# Mutations in a minibinder against a bacterial nucleotidyl transferase domain

A loop histidine, whose ring can both pack and hydrogen-bond, marks the binding site on the target, a bacterial nucleotidyl transferase domain-containing protein. Every complex described here is modelled, and every binding outcome is a prediction drawn from those models.

Target sequence: MTFIFPMAGHGSRFVKQGFKIPKYMIEVKGKTLFEYSIESLPLEIADKIIFICLKEHEAFNVSQFIKNRVNHPNIEIIALNSVTRGQAETVLFSKNHVDMNDEIVIYNIDTSFNSKKLKELLLDDNLKKDGVLGAFVDRSDDNKWSFAKLDQKGKVICTTEKEKISDYALTGLYHFSKAEDFFITANKWIEEGKTIKNEFYIAPMYNDLIAQGKEYVIDIADTFTPLGTPEEVKEFESKN

Starting minibinder, 67 residues: MSIDVWYLNLKNRRGDDVVVQVFFYEDENIAKINVYYGDDVYYYDVEVRDEEELARKLARILRKFLR

Modelled complex:
Amino acid sequence: MTFIFPMAGHGSRFVKQGFKIPKYMIEVKGKTLFEYSIESLPLEIADKIIFICLKEHEAFNVSQFIKNRVNHPNIEIIALNSVTRGQAETVLFSKNHVDMNDEIVIYNIDTSFNSKKLKELLLDDNLKKDGVLGAFVDRSDDNKWSFAKLDQKGKVICTTEKEKISDYALTGLYHFSKAEDFFITANKWIEEGKTIKNEFYIAPMYNDLIAQGKEYVIDIADTFTPLGTPEEVKEFESKN
Amino acid sequence: MSIDVWYLNLKNRRGDDVVVQVFFYEDENIAKINVYYGDDVYYYDVEVRDEEELARKLARILRKFLR
Repeated sequence: MTFIFPMAGHGSRFVKQGFKIPKYMIEVKGKTLFEYSIESLPLEIADKIIFICLKEHEAFNVSQFIKNRVNHPNIEIIALNSVTRGQAETVLFSKNHVDMNDEIVIYNIDTSFNSKKLKELLLDDNLKKDGVLGAFVDRSDDNKWSFAKLDQKGKVICTTEKEKISDYALTGLYHFSKAEDFFITANKWIEEGKTIKNEFYIAPMYNDLIAQGKEYVIDIADTFTPLGTPEEVKEFESKN
Repeated sequence: MSIDVWYLNLKNRRGDDVVVQVFFYEDENIAKINVYYGDDVYYYDVEVRDEEELARKLARILRKFLR
């Protein structure tokens, strides 16, 4: 099982507000945003961990920053020369570092969650089906998330980006029981130009796989904290 | 390998923010320049031998943003 962390965005909202370091290096309550995010995942079950960063972030020693904070025997760091058109395109740059028959877990460094059941679910071949989507319960009218709709048996029947279709918002954790399912689908979406607000998102790609007969379940997080904007980070900092 | 980082927070004549990041790769004679204006980011890769040439090329790039 390979964990893949796309973190090759500019963090424009942070840069514009005067942050001179990458957003994931910002420290809140004694930990970096990076640490809050990666500690959401059971890193010990990964055979390999891949971080996909911007090359310009080596000015802040991102390689050593990661290695000092992640205790794992098999870490790979991919440095991109430029930003991409979103998370799906960023993860595609890891294609040559991943066995297409292996499982992958993709997670963005812009949220934090706690799920007591996630590790057990990811290790259970019978329960996880063709993959797992991380979720949290959102009862607001806000459309800003990715969403999943379930049938009565808990199977994902539809996913959306920025359109609320259920109370199940997505945390940004995307598991595929076969890496090829992600890579083939993502390449197809890029070739067809299927963007949402000029970005290639992972969540809506599950619809193609569902239409092919693949089965997905969700993992409902016990807690969820958005960390993707300066306002969200400030709100997190203000909590006890 | 040394990467020199500049950060500029400028305003155009209308008072709009123009925020600039510069990553100068001294050993490669390359500078990467990111200009944040409005909702967009503009990217420039320029060949430069030293900080003086970088400053001149940066000023030329920024002219259209600072109008």

The binder presents a four-stranded sheet. Its Tyr36 and Tyr43 hydrogen-bond to the target histidine, His10. To one side, binder Tyr7, Gln21 and Tyr36 meet the target helix carrying Val15 and Lys16. Binder Ile3, Val5, Phe23 and Asn34 meet another target helix, around Glu56, Ala59 and Phe60. Each variant is compared with the baseline, the best design up to that point.

## I3V + E28Q

With I3V + E28Q, predicted affinity is essentially unchanged, and the baseline stays. Binder Val3 keeps target Ala59 but gives up Glu58, and Gln28 loses a marginal contact with target Lys55. The hydrogen bond from binder Lys32 to the target Asn81 backbone also goes, as does the packing of binder Tyr43 against target Val83. These contacts appear to contribute little here.

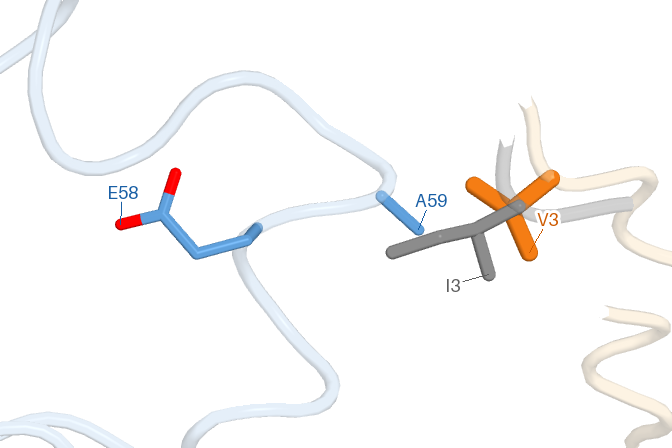
I3V is shown near target Glu58 and Ala59, with the old side chain gray, the new one orange and target residues blue. In every panel, a dashed line is a polar contact in that particular model; the description keeps to bonds found in a majority of the models.

## N9M

N9M raises predicted affinity and becomes the baseline. In the binder's first strand, Asn9 has no lasting contact, whereas Met9 grazes target Lys16 and Gly18. Binder Tyr43 loses its contact with target Val83. A longer, nonpolar side chain may cover the end of the helix better, though such light contact explains the gain only in part.

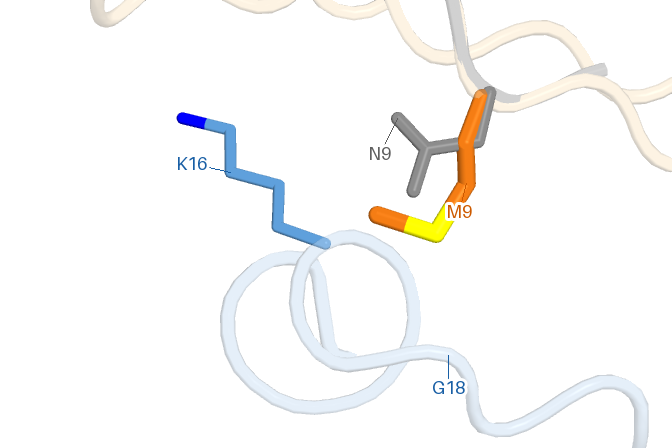
N9M is shown beside target Lys16 and Gly18.

## I3L + F23S + Y36A

Predicted affinity is much lower for I3L + F23S + Y36A, which is discarded. In the baseline, binder Ile3 meets target Glu58 and Ala59, Phe23 covers target Glu56, Ala59 and Phe60, and Tyr36 lies against target His10, Ser12, Val15 and Lys16. The variant cannot be placed reliably. Removing both aromatic rings is a likely cause, but no mutation is isolated.

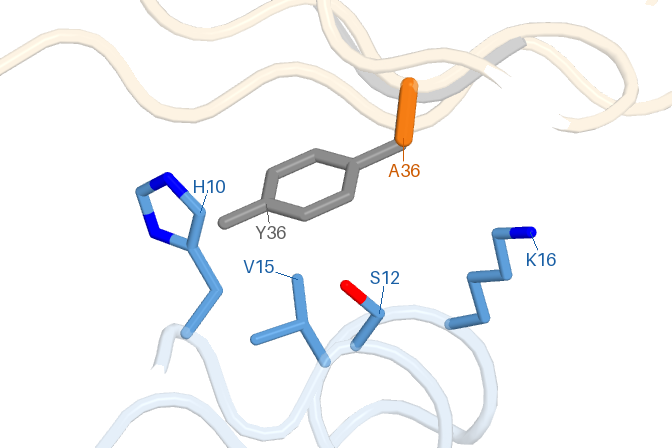
Y36A is overlaid on the earlier pose, with target His10, Ser12, Val15 and Lys16.

## Y36Q

Y36Q alone gives much lower predicted affinity and is not kept. From the binder's third strand, Tyr36 hydrogen-bonds to target His10 while resting against that residue and the neighbouring helix. With glutamine, no dependable binding mode emerges. An amide can still form hydrogen bonds, so the loss probably reflects the reach and broad packing surface of tyrosine.

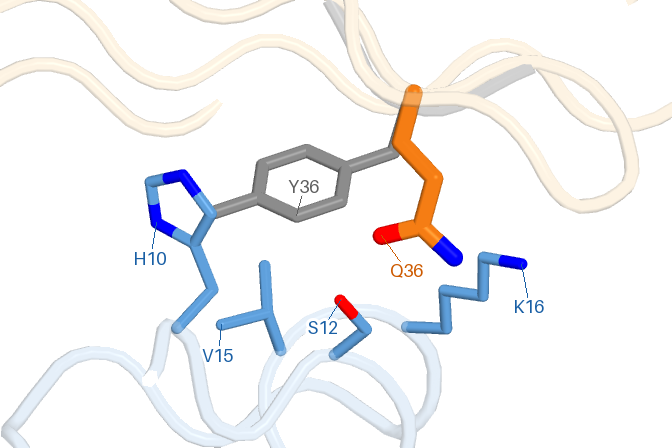
Y36Q is superimposed on the earlier pose among target His10, Ser12, Val15 and Lys16.

## V19E + Q21L + Y36E

V19E + Q21L + Y36E lowers predicted affinity, leaving the baseline in place. In the binder's second strand, Val19 touches target Val15 and Lys16, and Gln21 touches target Val15. Glutamates at binder positions 19 and 36 plausibly suit this packing surface poorly. The variant's placement is uncertain, and contacts do not explain why it loses less than Y36Q.

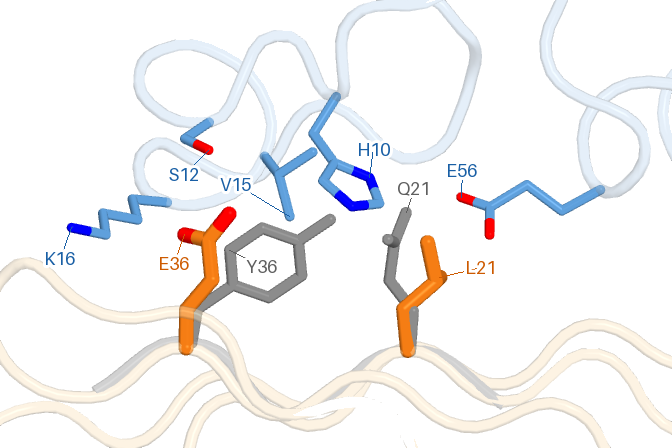
Y36E and Q21L are laid onto the earlier pose, with target His10, Ser12, Val15, Lys16 and Glu56.

## Y43E

Predicted affinity is higher with Y43E, which joins the baseline. Glu43, in the binder's fourth strand, keeps the hydrogen bond and packing that tyrosine makes with target His10, although it sits near the like charge of target Glu56. Salt bridges appear elsewhere, from binder Glu28 to target Lys55 and from binder Lys32 to target Glu56. These may outweigh the repulsion, and an aromatic ring seems unnecessary at this position.

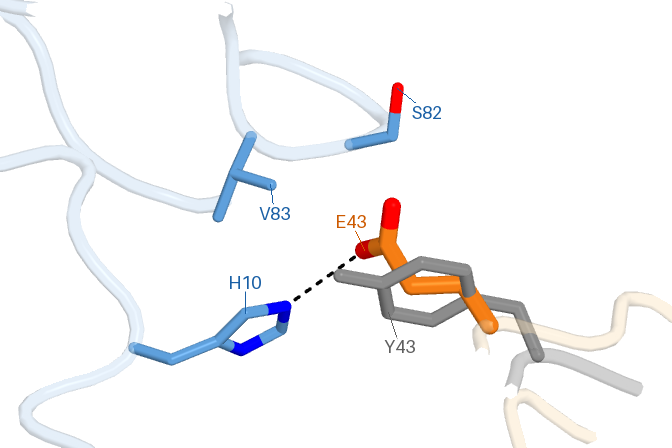
Y43E is shown with target His10, Ser82 and Val83.

## V41F

V41F sharply lowers predicted affinity and is dropped. Binder Val41, also in the fourth strand, sits against target His10, and the phenylalanine variant has no well-defined placement. The space beside the histidine probably fits a compact side chain but not a large ring.

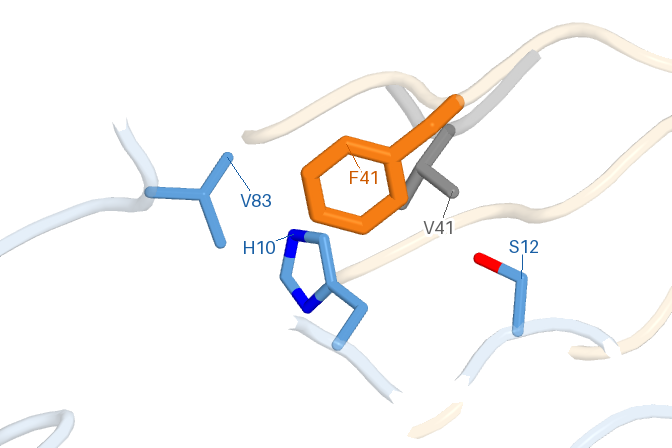
V41F is overlaid on the earlier pose near target His10, Ser12 and Val83.

## Y7R + F23Y + Y36M

For Y7R + F23Y + Y36M, predicted affinity is far lower, so the baseline stands. Binder Tyr7 normally hydrogen-bonds to the target backbone at Val15 and Gly18 and leans on target Gly18 and Lys20. Arginine could be repelled by that lysine, while the other mutations add a hydroxyl to the ring at binder position 23 and remove the ring at 36. Any of these could explain why the variant does not dock convincingly.

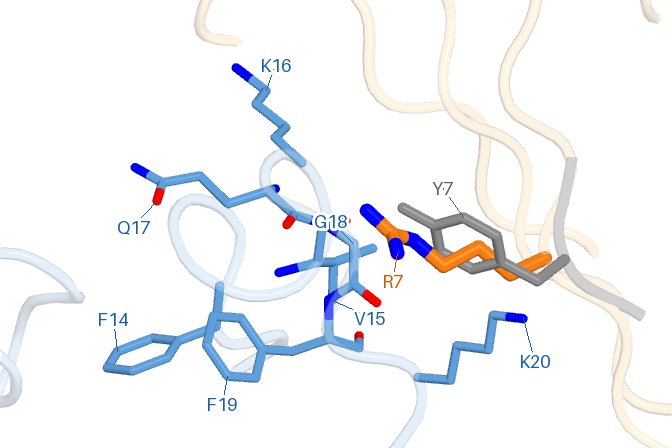
Y7R is laid onto the earlier pose beside target residues Phe14 through Lys20.

## M1S + Y7F

M1S + Y7F has higher predicted affinity, and both mutations are carried forward. Binder Phe7 gives up the backbone hydrogen bonds but packs against target Val15 as well as Gly18 and Lys20, and binder Met9 settles onto target Gly18. Binder position 1 makes no persistent contact in either form. Better nonpolar packing is the likelier explanation, though the mutations are not tested separately.

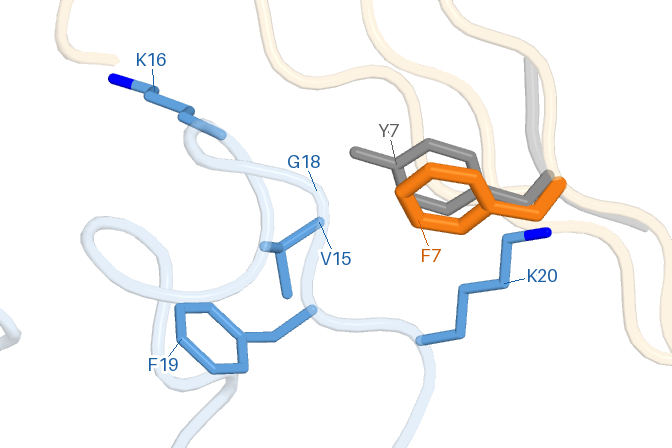
Y7F is shown with target Val15, Lys16, Gly18, Phe19 and Lys20.

## F23W + E43K

F23W + E43K brings much lower predicted affinity and is set aside. The variant finds no reliable orientation. Tryptophan may be too large for the place binder Phe23 occupies on target Glu56, Ala59 and Phe60. Lysine reverses the charge of binder Glu43 and cannot accept a hydrogen bond from target His10. Either mutation, or both, could be responsible.

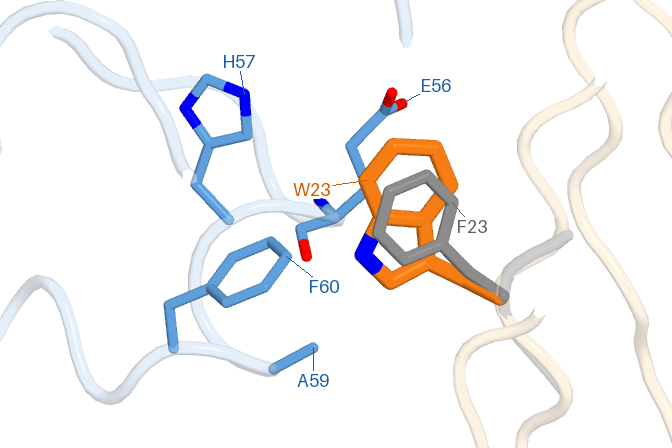
F23W is superimposed on the earlier pose, with target Glu56, His57, Ala59 and Phe60.

## E51N + R63E

E51N + R63E leaves predicted affinity about level and is not adopted. Both positions lie in the binder's helix and make no steady contact before or after mutation, which fits their tolerance of altered charge.

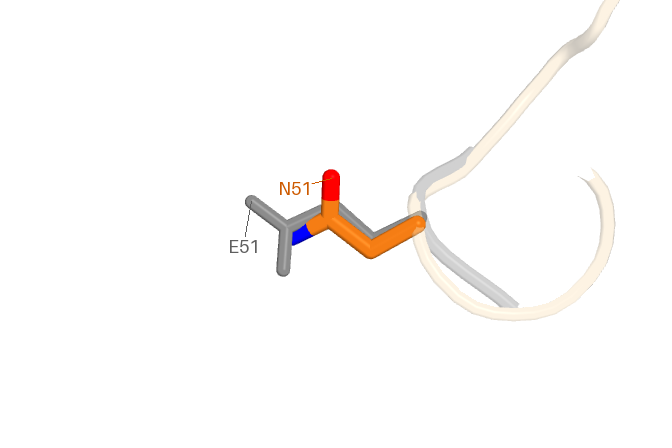
E51N is shown with no target residue close enough to draw.

## V5A

Predicted affinity is similar with V5A, and the baseline keeps valine. Binder Val5 packs against target Phe60, whereas alanine only brushes Ala59 and Phe60. Meanwhile, binder Phe7 gains contact with target Phe19, binder Tyr25 packs against target Lys55 and Glu56, and binder Glu43 is no longer close to target Glu56. These adjustments may offset the smaller side chain.

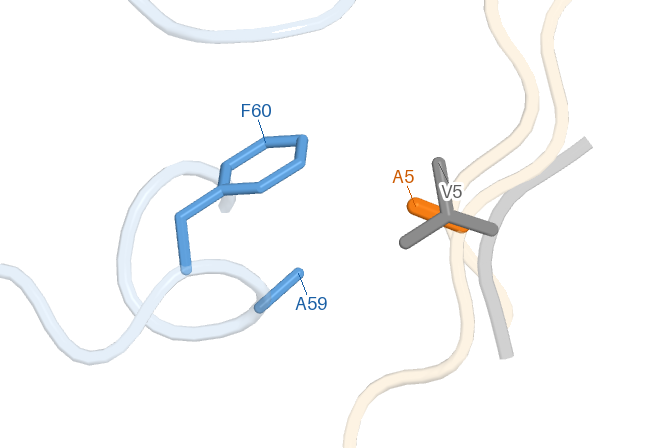
V5A is shown opposite target Ala59 and Phe60.

## K32R + E43Q

With K32R + E43Q, predicted affinity is much lower, and neither mutation is kept. In the baseline, binder Lys32 pairs with target Glu56 and hydrogen-bonds to the target Asn81 backbone, while binder Glu43 engages target His10. Although both substitutions are conservative, the modelled complex becomes unreliable. Arginine's broader head may not fit, or the neutral amide may be a poorer partner for the histidine.

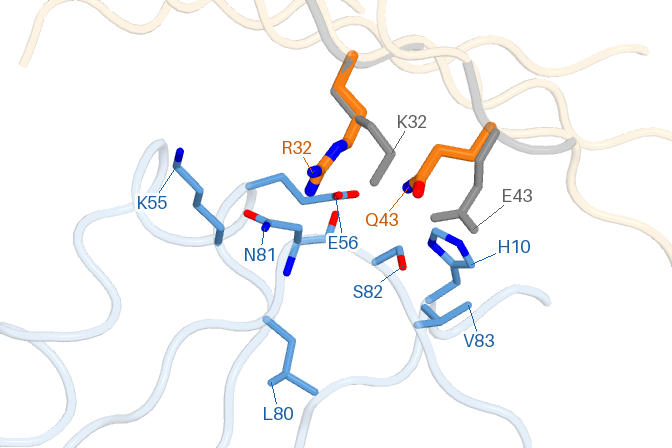
E43Q and K32R are overlaid on the earlier pose, with target His10, Lys55, Glu56 and Leu80 through Val83.

## Y25F + D45F + E51N

Y25F + D45F + E51N gives higher predicted affinity and becomes the baseline. Binder Phe25 trades a hydrogen bond to the target Glu56 backbone for packing against target Lys55 and Glu56. Binder Phe45 reaches target Asn81, where aspartate makes no stable contact. In addition, binder Lys32 now packs against target Glu56, and binder Glu43 gains packing and a hydrogen bond with target Ser82.

Binder position 51 remains outside the interface, and E51N is neutral alongside R63E. The phenylalanines therefore probably supply the gain, in unknown shares.

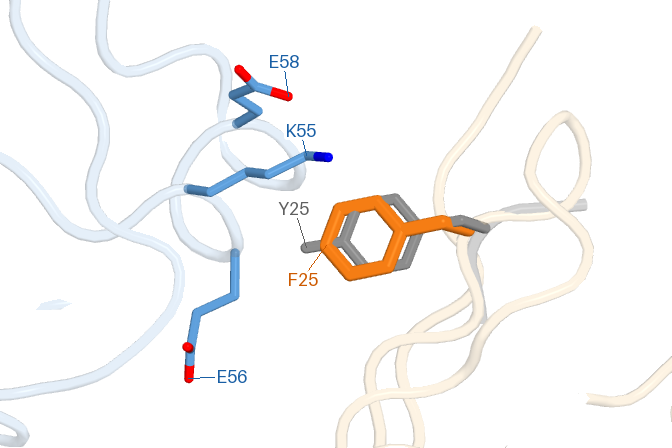
Y25F is shown with target Lys55, Glu56 and Glu58.

## R67Q

R67Q makes no appreciable difference to predicted affinity and is not retained. The binder's C-terminal residue has no consistent partner on the target as either arginine or glutamine.

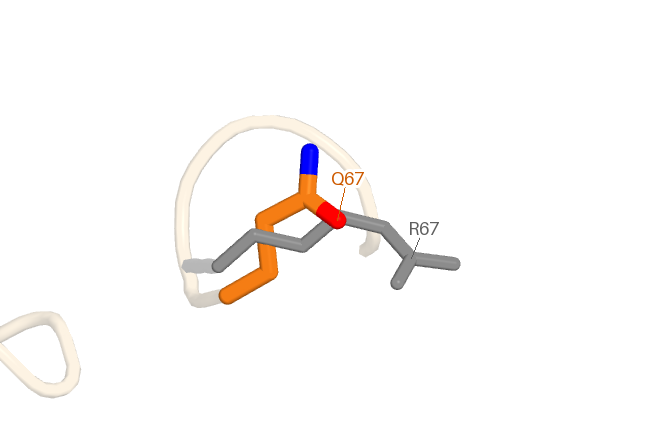
R67Q is shown without target residues, none being nearby.

## D16E + V48A + L54V

Predicted affinity holds roughly steady for D16E + V48A + L54V, and the baseline is unchanged. The mutations fall in the binder's second strand, a loop and the helix, respectively. Neither the old nor the new side chains steadily engage the target.

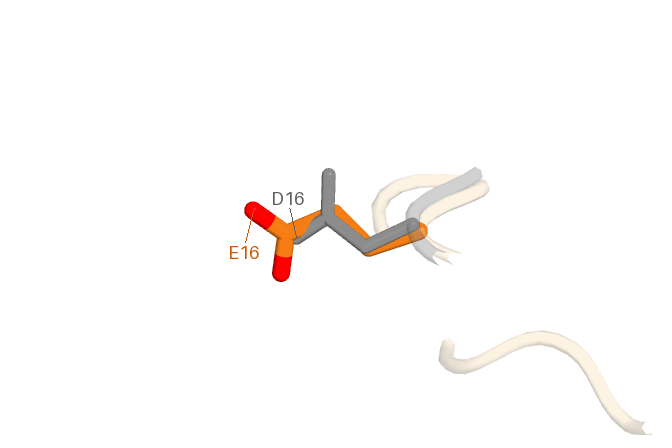
D16E is shown with no target residue within drawing range.

## K32Y

K32Y results in far lower predicted affinity and is rejected. From the binder's third strand, Lys32 links target Glu56, through packing and a salt bridge, to the backbone of target Asn81. The tyrosine variant cannot be positioned with confidence. Lost charge and added bulk are plausible causes, and the result for K32R + E43Q leaves open whether positive charge alone would suffice.

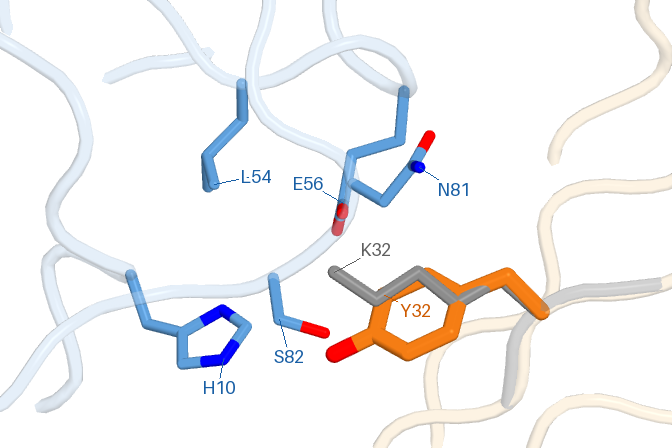
K32Y is laid onto the earlier pose, with target His10, Leu54, Glu56, Asn81 and Ser82.

## D50S + I61V + R67Q

D50S + I61V + R67Q is comparable to the baseline in predicted affinity and is not carried forward. Binder positions 50 and 67 lie in loops and position 61 in the helix, all without sustained target contact in either design.

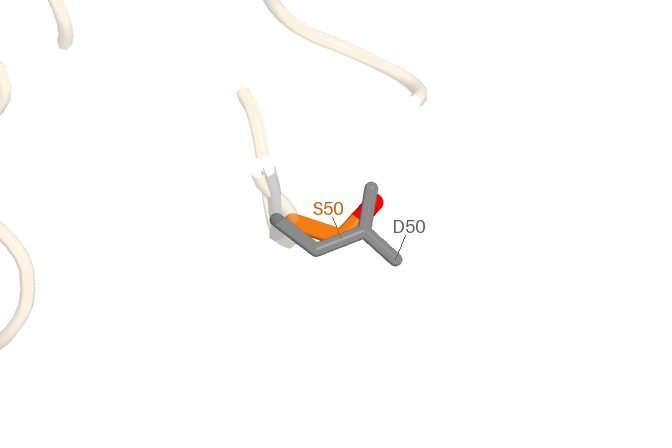
D50S is shown with no target residue near enough to include.

## The binder and its site

The best design combines M1S + Y7F + N9M + Y25F + Y43E + D45F + E51N. Its predicted affinity is much higher than that of the starting design, and its interface is modelled with confidence.

Its sequence: SSIDVWFLMLKNRRGDDVVVQVFFFEDENIAKINVYYGDDVYEYFVEVRDNEELARKLARILRKFLR

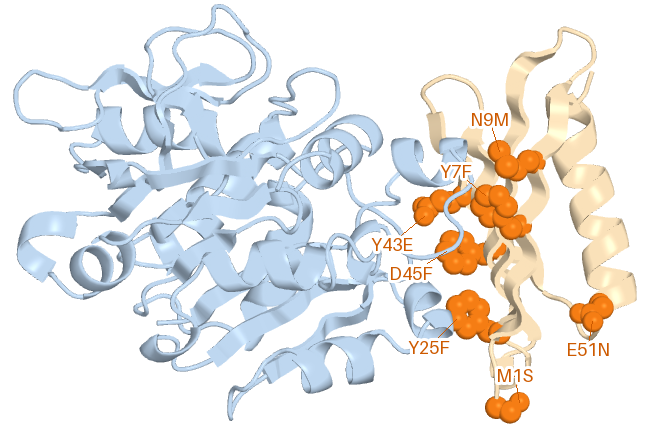
The whole complex is shown with the target pale blue, the binder pale orange and side chains that differ from the start as orange spheres.

The predictions favor a sheet that surrounds target His10 with a tyrosine at binder position 36, a compact valine at 41 and a glutamate at 43, which also hydrogen-bonds to target Ser82 and the Val83 backbone. They favor a lysine at binder position 32, bridging target Glu56 and the Asn81 backbone. Single mutations support each of these choices. Binder Asn34 adds a hydrogen bond to target Glu56, and binder Glu28 a salt bridge to target Lys55.

Around this polar centre, the predictions favor nonpolar packing: binder Phe7 and Met9 near target Gly18, binder Phe23 and Phe25 along the target helix from Lys55 to Phe60, and binder Phe45 on target Asn81. The evidence for the phenylalanines comes from combined mutations and is less direct.

The changes most clearly disfavored are replacing binder Tyr36 with a nonaromatic residue and placing a bulky ring at binder position 32 or 41. Smaller side chains at binder positions 3 and 5 are tolerated, and variants confined to positions away from the target offer no predicted gain.